Target, an FHA domain-containing protein from Solirubrobacter (possibly a single domain of it): MRLSPRTTRHAVVDGAPAAGRYLEADDTLVPVMGTVTRLGRSLSADIEIDEPSVSRRHALIVRQDGQTYLLDDGSRNGTWHNGIRVDRAVLSDGDTIDLGTARLSYVEVVETETEDLRLIAA

Starting antibody Fv, heavy and light chains: VH: QVQLVQSGAEVKKPGSSVKVSCKASGGSFRNSAISWVRQAPGQGLEWMGGILPNDGLTNYAQKFQGRVTITADESTSTAYMELSSLRSEDTAVYYCARIAYSSRSLSFWGQGTLVTVSS VL: DIVMTQSPDSLAVSLGERATINCKSSQSLFYSYTGRNRLAWYQQKPGQPPKLLIYWASNRESGVPDRFSGSGSGTDFTLTISSLQAEDVAVYYCQQRYSGRLTFGQGTKVEIK

Folding the sequences together gives this model.
């Protein structure tokens, strides 16, 4: 499964991540940036997901009032948060997101752990 | 999907060196660390060290400091672990493994490479 | 380096019964900035590489059955298999990632009966 960021602000992370919010597929990290991040098979998505089971407009990641939300965007096969089908869920570090058969993980890196991540990575 | 494929089994003489390769496919080779973990017959897992391919940053277990060298070749998406001055107690299966950032743990493992050190 | 000590070294449990494995670390693995314990559990079946089961002491990796659970905090951690199945025969390892030098426990062998 491949994540294809459609803008430079969502470009694949190169090396250990800085503080921020990310989606992870396999060992690829893609930043979650801006108020709304659109996930789907459509070329109009902010992050394109190359999986037949993923709807063209599948899900949204929305940042509001210091929280990050996962929203279903009318998907055919559902949006799942930690194994539970949802219309809406609050995302926390390490959470699993399933869009059809595509499995993603949500990652939050805090500033205090950025040096630790470089040391653990080595 | 992340896959780690290691080089084949080796038979080595005491005092020599061995270099095991670990080819990564799927995901971003430069993004996350590759660790090396060994297991002697009937024994537990022993972390040897790791490398962050992006900048070549290495960290070694104290036991192996001075005998192990871990490197990465970005052009081939391959990491290497070289262990020198081999002894019979270095007979083990050597694994490469990669972290997933969501777990901050070793989520992806190679198939293992048996290195036998005998006279 | 942080020393990880498991108990028992081996454990025989009847099918469908509960298996409990303990792991103690020589120092706290609690990372206050994230509120996480930096402790993982791995399963290794004969002839196979290890497989991640539990991360952050209690978070189940995807695809790991519900019968596996992790608990504990600080220096004391437990892996529980609520209803042992035949395919759970393996050696189980705890592993800390609190420091940049990872260390494993010595392993606990789980057998049927």
């Amino acid at each position: 499964m491949r994540l294809s960021p459609r803008t430079t602000r969502h470009a694949v992370v190169d090396g250990a991540p800085a503080a921020g919010r990310y989606l992870e597929a396999d060992d690829t990290l893609v930043p979650v940036m801006g108020t709304v991040t659109r996930l789907g098979r459509s070329l109009s998505a902010d992050i394109e997901i190359d999986e037949p089971s993923v709807s063209r407009r599948h899900a949204l990641i929305v940042r509001q009032d210091g929280q990050t939300y996962l929203l279903d965007d009318g998907s055919r096969n559902g949006t799942w948060h930690n194994g539970i089908r949802v219309d809406r869920a609050v995302l926390s570090d390490g959470d699993t997101i399933d869009l059809g058969t595509a499995r993603l993980s949500y990652v939050e890196v805090v500033e205090t752990e950025t040096e630790d991540l470089r040391l653990i990575a080595a | 999907q992340v896959q780690l494929v290691q080089s084949g089994a080796e038979v080595k003489k005491p005092g020599s060196s061995v270099k095991v390769s670990c080819k990564a496919s799927g995901g971003s080779f430069r993004n996350s660390a590759i660790s090396w973990v060994r297991q002697a017959p009937g024994q537990g897992l022993e972390w040897m060290g790791g490398i962050l391919p992006n900048d070549g940053l290495t960290n070694y277990a104290q036991k192996f400091q001075g005998r192990v060298t871990i490197t990465a070749d970005e052009s081939t998406s391959t990491a290497y672990m070289e262990l020198s001055s081999l002894r019979s107690e270095d007979t083990a299966v050597y694994y490469c493994a990669r972290i997933a950032y969501s777990s901050r743990s070793l989520s992806f493992w190679g198939q293992g490479t048996l290195v036998t050190v005998s006279s | 380096d942080i020393v990880m000590t498991q108990s028992p070294d081996s454990l025989a449990v009847s099918l469908g019964e509960r298996a409990t494995i303990n792991c103690k670390s020589s120092q706290s693995l609690f990372y206050s900035y994230t509120g996480r314990n930096r402790l993982a559990w791995y399963q290794q079946k004969p002839g196979q590489p290890p497989k991640l089961l539990i991360y952050w002491a209690s978070n189940r990796e995807s695809g790991v059955p519900d019968r596996f659970s992790g608990s504990g905090s600080g220096t004391d951690f437990t892996l529980t298999i609520s209803s042992l199945q035949a395919e759970d025969v393996a050696v189980y390892y705890c592993q800390q990632r609190y420091s940049g030098r990872l260390t494993f426990g010595q392993g606990t062998k789980v057998e049927i009966k």

The site spans the target's helical stretch around T112–A121, strand residues such as E24, L29 and V107, and loops bearing D14, D27 and D93. Residues are numbered sequentially along each chain, not by an antibody scheme. All structures and binding outcomes here are computed rather than measured, and may be mistaken.

## Candidate 1

Q: Heavy T58 grazes target A122, and heavy N59 packs against it. What does heavy T58G/N59Y do?

A: It ranks far lower than the start, with no reliable pose. Tyrosine may crowd the target's C-terminus, or glycine may loosen CDR-H2.

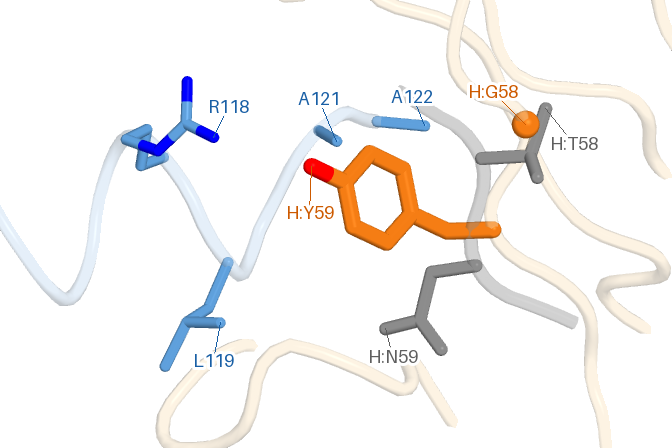
Heavy T58G/N59Y near target L119 and A122, with old side chains gray, new ones orange and target residues blue. Each close-up shows one of several predicted models, with close polar atoms joined by dashes; the text goes by what most predictions agree on, which may be fewer bonds.

## Candidate 2

Q: Heavy N31 hydrogen-bonds to the backbone of target D27, while heavy I99 in CDR-H3 has no lasting contact. How does heavy N31G/I99F fare?

A: The pair ranks higher and becomes the best design so far. G31 gives up the hydrogen bond, but F99 reaches target A121. The larger ring probably fills a nonpolar gap beside the helix, though neither substitution is tested alone.

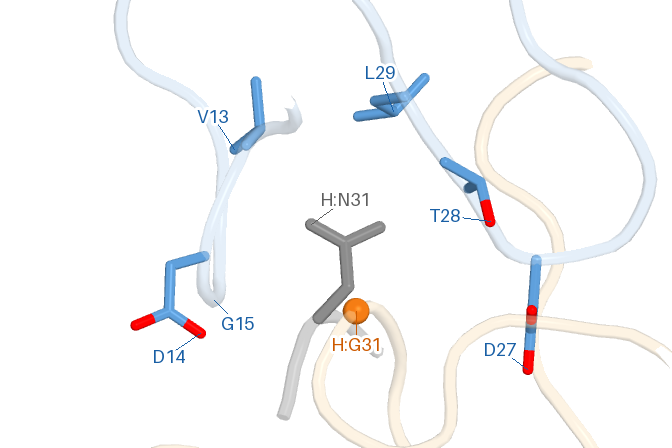
Heavy N31G beside target G15 and D27.

## Candidate 3

Q: Heavy G26 brushes target D26, and heavy R30 forms a salt bridge with target D14. What follows from heavy G26Y/R30E?

A: The design ranks lower. Y26 rests against target R2, but E30 puts a negative charge beside D14. Trading attraction for repulsion is the likely cost.

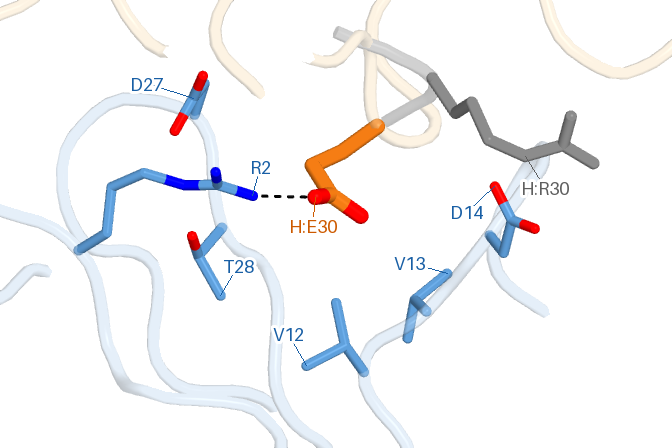
Heavy R30E near target V13 and D14.

## Candidate 4

Q: Heavy R30 pairs with target D14, and light T34 skims target V110 and E113. What about heavy R30T with light T34I?

A: This candidate ranks lower. T30 hydrogen-bonds to D14 and, backbone to backbone, to target G15, while I34 stays peripheral. Neutral hydrogen bonds may not make up for the salt bridge.

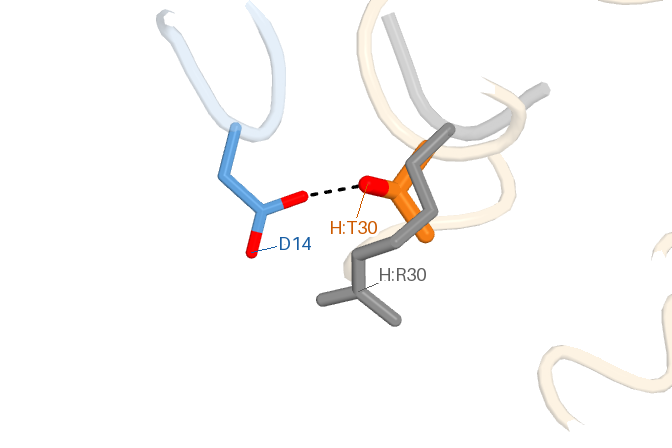
Heavy R30T next to target D14.

## Candidate 5

Q: Heavy G31 lies lightly against target G15 and D27. Light Y31 hydrogen-bonds to target D116 and the T112 backbone. Where does heavy G31N with light Y31D land?

A: It ranks lower than the best design so far. Heavy N31 bonds to the backbone of target V13, but light D31 holds no stable contact. A short, acidic side chain probably suits this acidic end of the helix poorly.

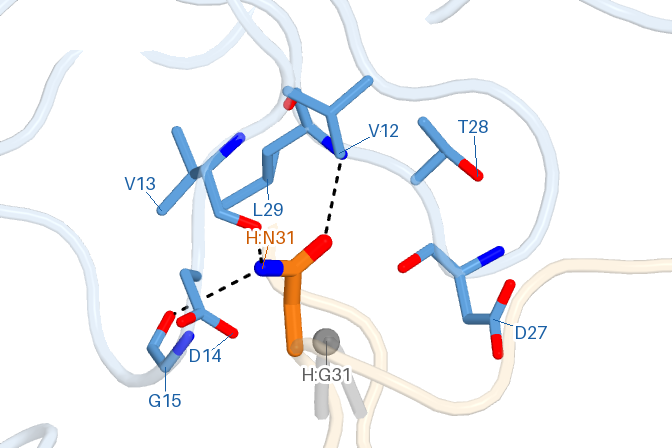
Heavy G31N near target V13, G15 and D27.

## Candidate 6

Q: Heavy G31 only grazes target G15 and D27, as light R36 does target D93. What happens with heavy G31N and light R36K?

A: The result ranks higher, and both substitutions are kept alongside heavy F99. N31 bonds to the backbones of target V13 and D27 and packs against V13 and L29, while K36 remains marginal. The restored asparagine plausibly helps, although lysine may contribute. This also points to light Y31D as the liability in candidate 5.

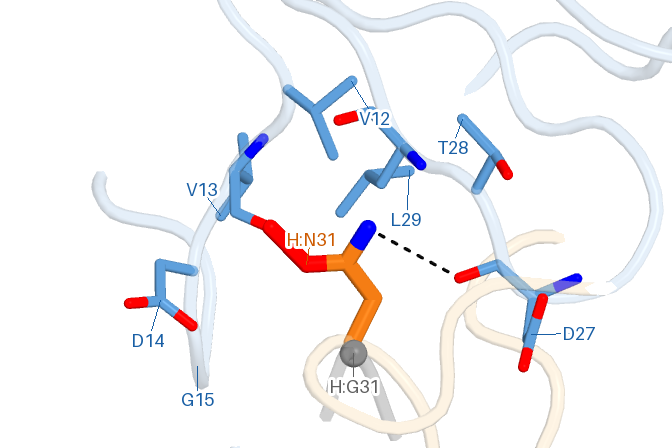
Heavy G31N among target V13, D27 and L29.

## Candidate 7

Q: Light W56 in CDR-L2 lies against target D93 and G94. What does light W56F change?

A: It ranks higher and is carried forward. F56 covers the same residues, while light K36 gains a hydrogen bond to the D93 backbone and light Y55 packs against G94. Heavy N31 loses its bond to target D27. The smaller ring may let its neighbours settle closer to the target.

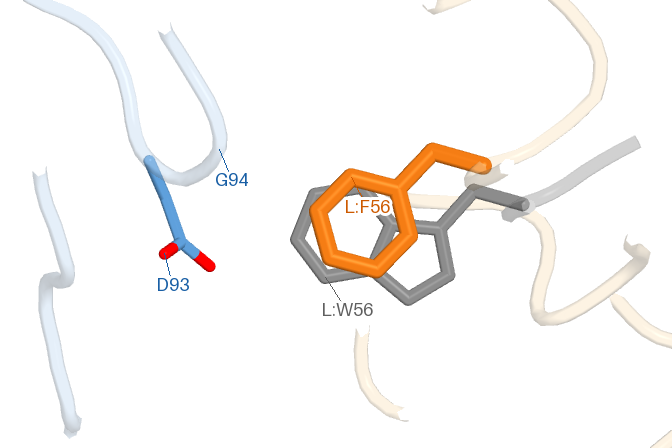
Light W56F against target D93 and G94.

## Candidate 8

Q: Light R38 in CDR-L1 makes a salt bridge with target E113. How does light R38W compare?

A: It ranks far lower, and the model finds no dependable pose. Tryptophan removes the positive charge facing an acidic patch, and its bulk may add to the damage.

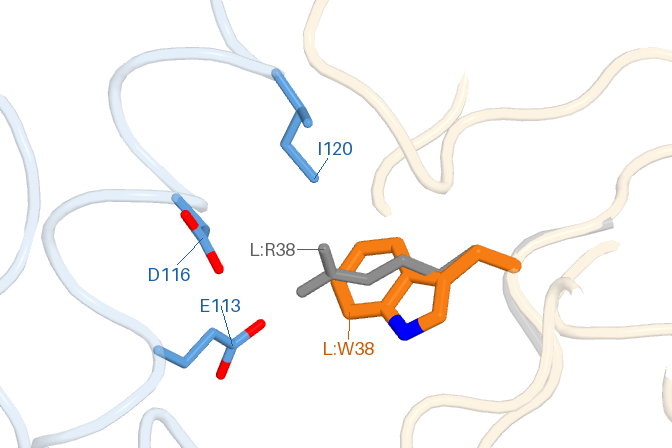
Light R38W, overlaid on the earlier design's pose, near target E113, D116 and I120.

## Candidate 9

Q: Light R38 pairs with target E113, and light N59 brushes target G94 and D95. What comes of light R38V/N59T?

A: The pair ranks lower. Neither new residue keeps a contact, and light R97 loses hydrogen bonds to the backbones of target L119 and A122. Since a small replacement also fares poorly, the missing charge at light 38 seems a better explanation than crowding alone.

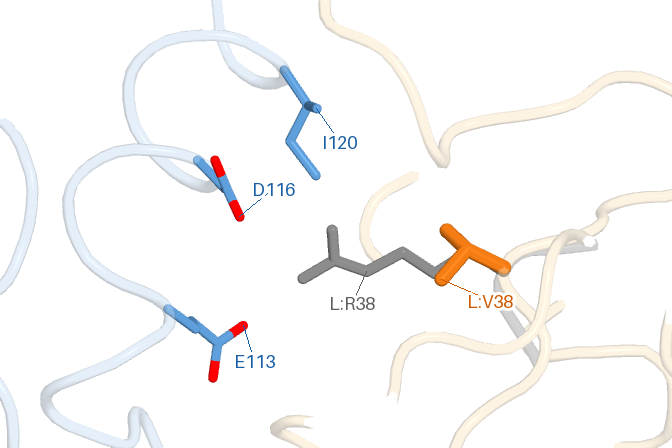
Light R38V near target E113, D116 and I120.

## Candidate 10

Q: Heavy L52 in CDR-H2 packs against target A121. What is the effect of heavy L52E?

A: The design ranks far lower and has no trustworthy pose. A carboxylate against alanine's methyl group would probably shed water without gaining a partner.

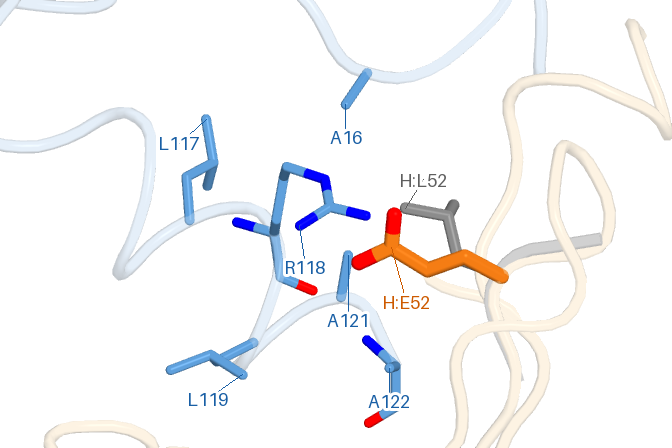
Heavy L52E, overlaid on the earlier design's pose, near target L117, R118 and A121.

## Candidate 11

Q: Heavy F99 rests on target I120 and A121. Light Y31 packs against target E113 and D116 and hydrogen-bonds to the latter. How does heavy F99M with light Y31F do?

A: This combination ranks far lower. M99 merely skims target L117, and F31, lacking the hydroxyl, keeps only E113. Heavy L57 and N59 also lose their hold on target A122. Both substitutions appear to loosen the grip on the helix, and their shares cannot be separated.

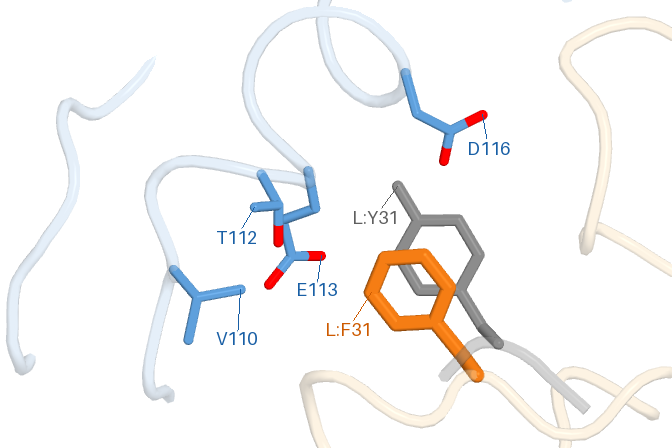
Light Y31F beside target T112, E113 and D116.

## Candidate 12

Q: Heavy S35 has no consistent target contact, and heavy G50 just reaches target A122. What does heavy S35D/G50P bring?

A: It ranks lower. Neither new residue engages the target, while heavy A33 loses target A121 and heavy N59 slips off A122. The effect is probably indirect, with proline or a partly buried charge distorting the support for these loops.

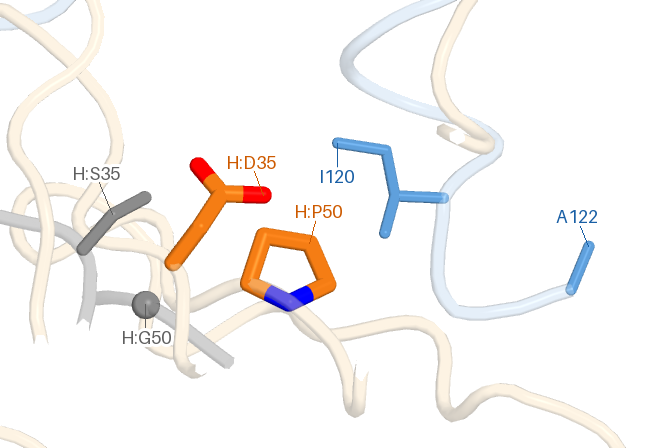
Heavy S35D/G50P near target I120 and A122.

## Candidate 13

Q: Heavy S28 has a backbone hydrogen bond with target D27, and heavy I51 grazes target A121 and A122. What about heavy S28N/I51R?

A: It ranks about level, so the best design so far stays. N28 preserves the bond and R51 only brushes A122. Neither side chain seems to contribute much here.

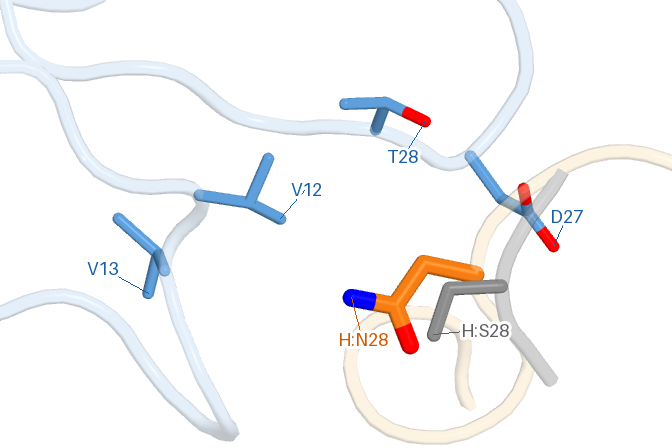
Heavy S28N near target D27 and T28.

## Candidate 14

Q: Light F56 covers target D93 and G94. Where does light F56L fall?

A: Leucine ranks lower. It makes only faint contact with either residue, although light N59 gains a bond to the G94 backbone. A flat ring probably fits this exposed backbone better than a branched chain, with phenylalanine a better size than tryptophan.

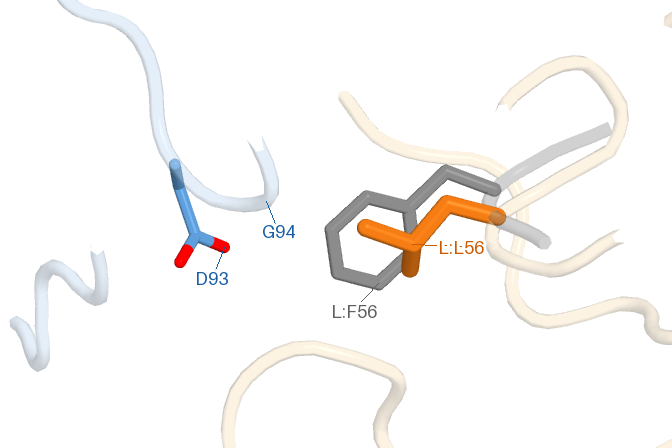
Light F56L beside target D93 and G94.

## Candidate 15

Q: In CDR-H3, heavy Y101 packs against target P17, L29, V107, L117 and A121. Both it and heavy S102 hydrogen-bond to target E24. What does heavy Y101A/S102T do?

A: The candidate ranks far lower, with no convincing pose. Alanine likely leaves a large nonpolar pocket empty, though threonine's extra methyl could also disturb the bonds to E24.

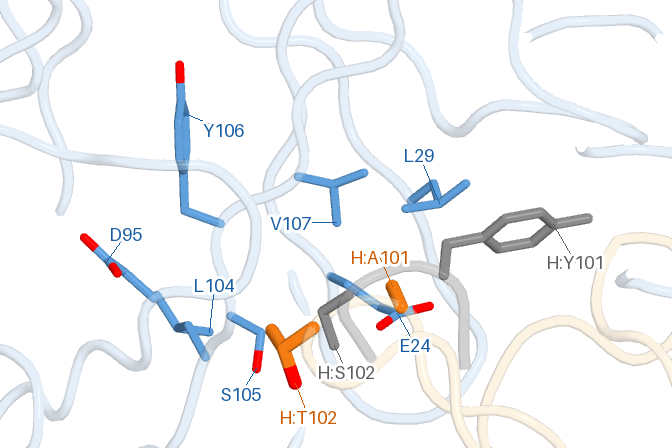
Heavy Y101A/S102T, overlaid on the earlier design's pose, near target E24, L29 and V107.

## Candidate 16

Q: Heavy I51 lies at the edge of target A121 and A122, and light R38 bridges to target E113. How does heavy I51V with light R38V fare?

A: Together they rank far lower. V51 hardly meets A122, V38 has no lasting contact, and heavy R104 loses target I120. The missing salt bridge is again the likely cause, but the contacts do not clearly explain why the drop exceeds candidate 9's.

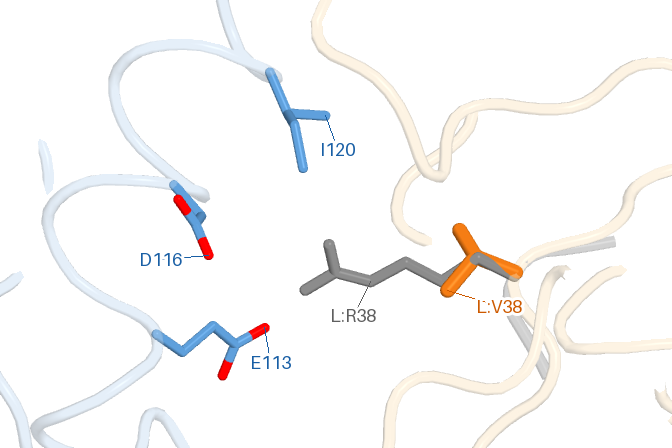
Light R38V facing target E113, D116 and I120.

## Candidate 17

Q: Heavy R30 pairs with target D14. Light Y55, a framework residue, packs against target G94 and hydrogen-bonds to its backbone. What follows from heavy R30L with light Y55L?

A: The design ranks far lower, and its pose is uncertain. Leucine can supply neither the salt bridge nor the side-chain hydrogen bond, so either loss, or both, could be responsible.

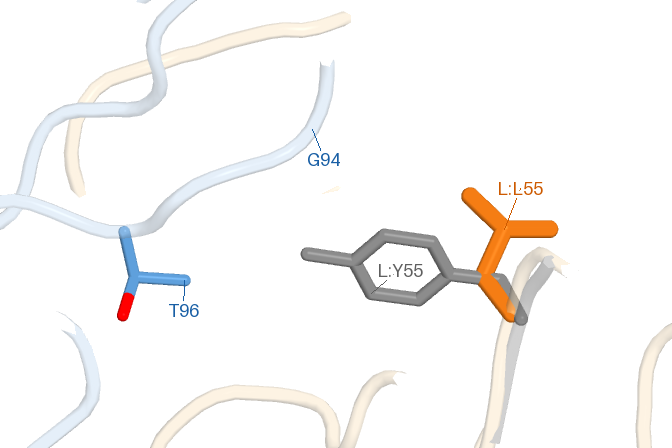
Light Y55L, overlaid on the earlier design's pose, near target G94 and T96.

## What the predictions favor

The best design overall is candidate 7, which carries heavy I99F and light R36K/W56F, with heavy N31 restored. It ranks far higher than the start, and its interface is predicted with confidence.

Final sequences: VH: QVQLVQSGAEVKKPGSSVKVSCKASGGSFRNSAISWVRQAPGQGLEWMGGILPNDGLTNYAQKFQGRVTITADESTSTAYMELSSLRSEDTAVYYCARFAYSSRSLSFWGQGTLVTVSS VL: DIVMTQSPDSLAVSLGERATINCKSSQSLFYSYTGKNRLAWYQQKPGQPPKLLIYFASNRESGVPDRFSGSGSGTDFTLTISSLQAEDVAVYYCQQRYSGRLTFGQGTKVEIK

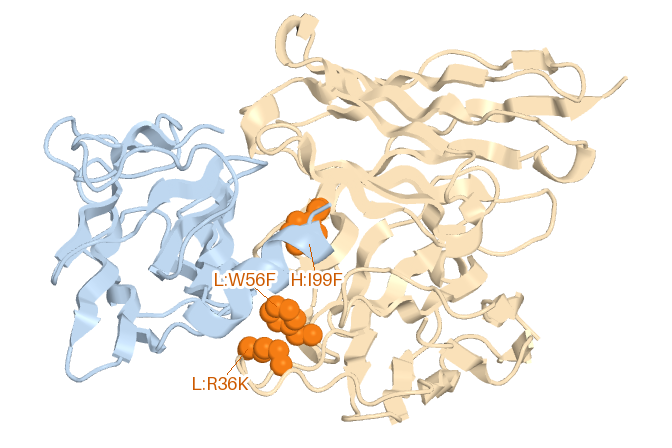
The final complex, with the target pale blue, the binder pale orange and side chains that differ from the start as orange spheres.

The predictions favor a nonpolar center: heavy Y101 among target P17, L29, V107 and L117, heavy F99 against target I120 and A121, and heavy L52 on A121. Around it, they favor positive charges facing the target's acids, with light R38 at E113 and heavy R30 at D14. Heavy R104 also bridges target D93 and E113, though it is never varied.

Hydrogen-bonding side chains complete the modelled interface: light Y31 at target D116, heavy S102 at target E24, and heavy N31, heavy N59 and light Y55 along the target's backbone. Over target D93 and G94, phenylalanine at light 56 outranks both tryptophan and leucine.

The predictions argue against putting acids beside acidic or nonpolar patches, removing the salt-bridging arginines, shrinking the central rings, or disturbing the base of CDR-H2. The evidence is firmest for light 38, light 56 and heavy 52, where substitutions are tested alone.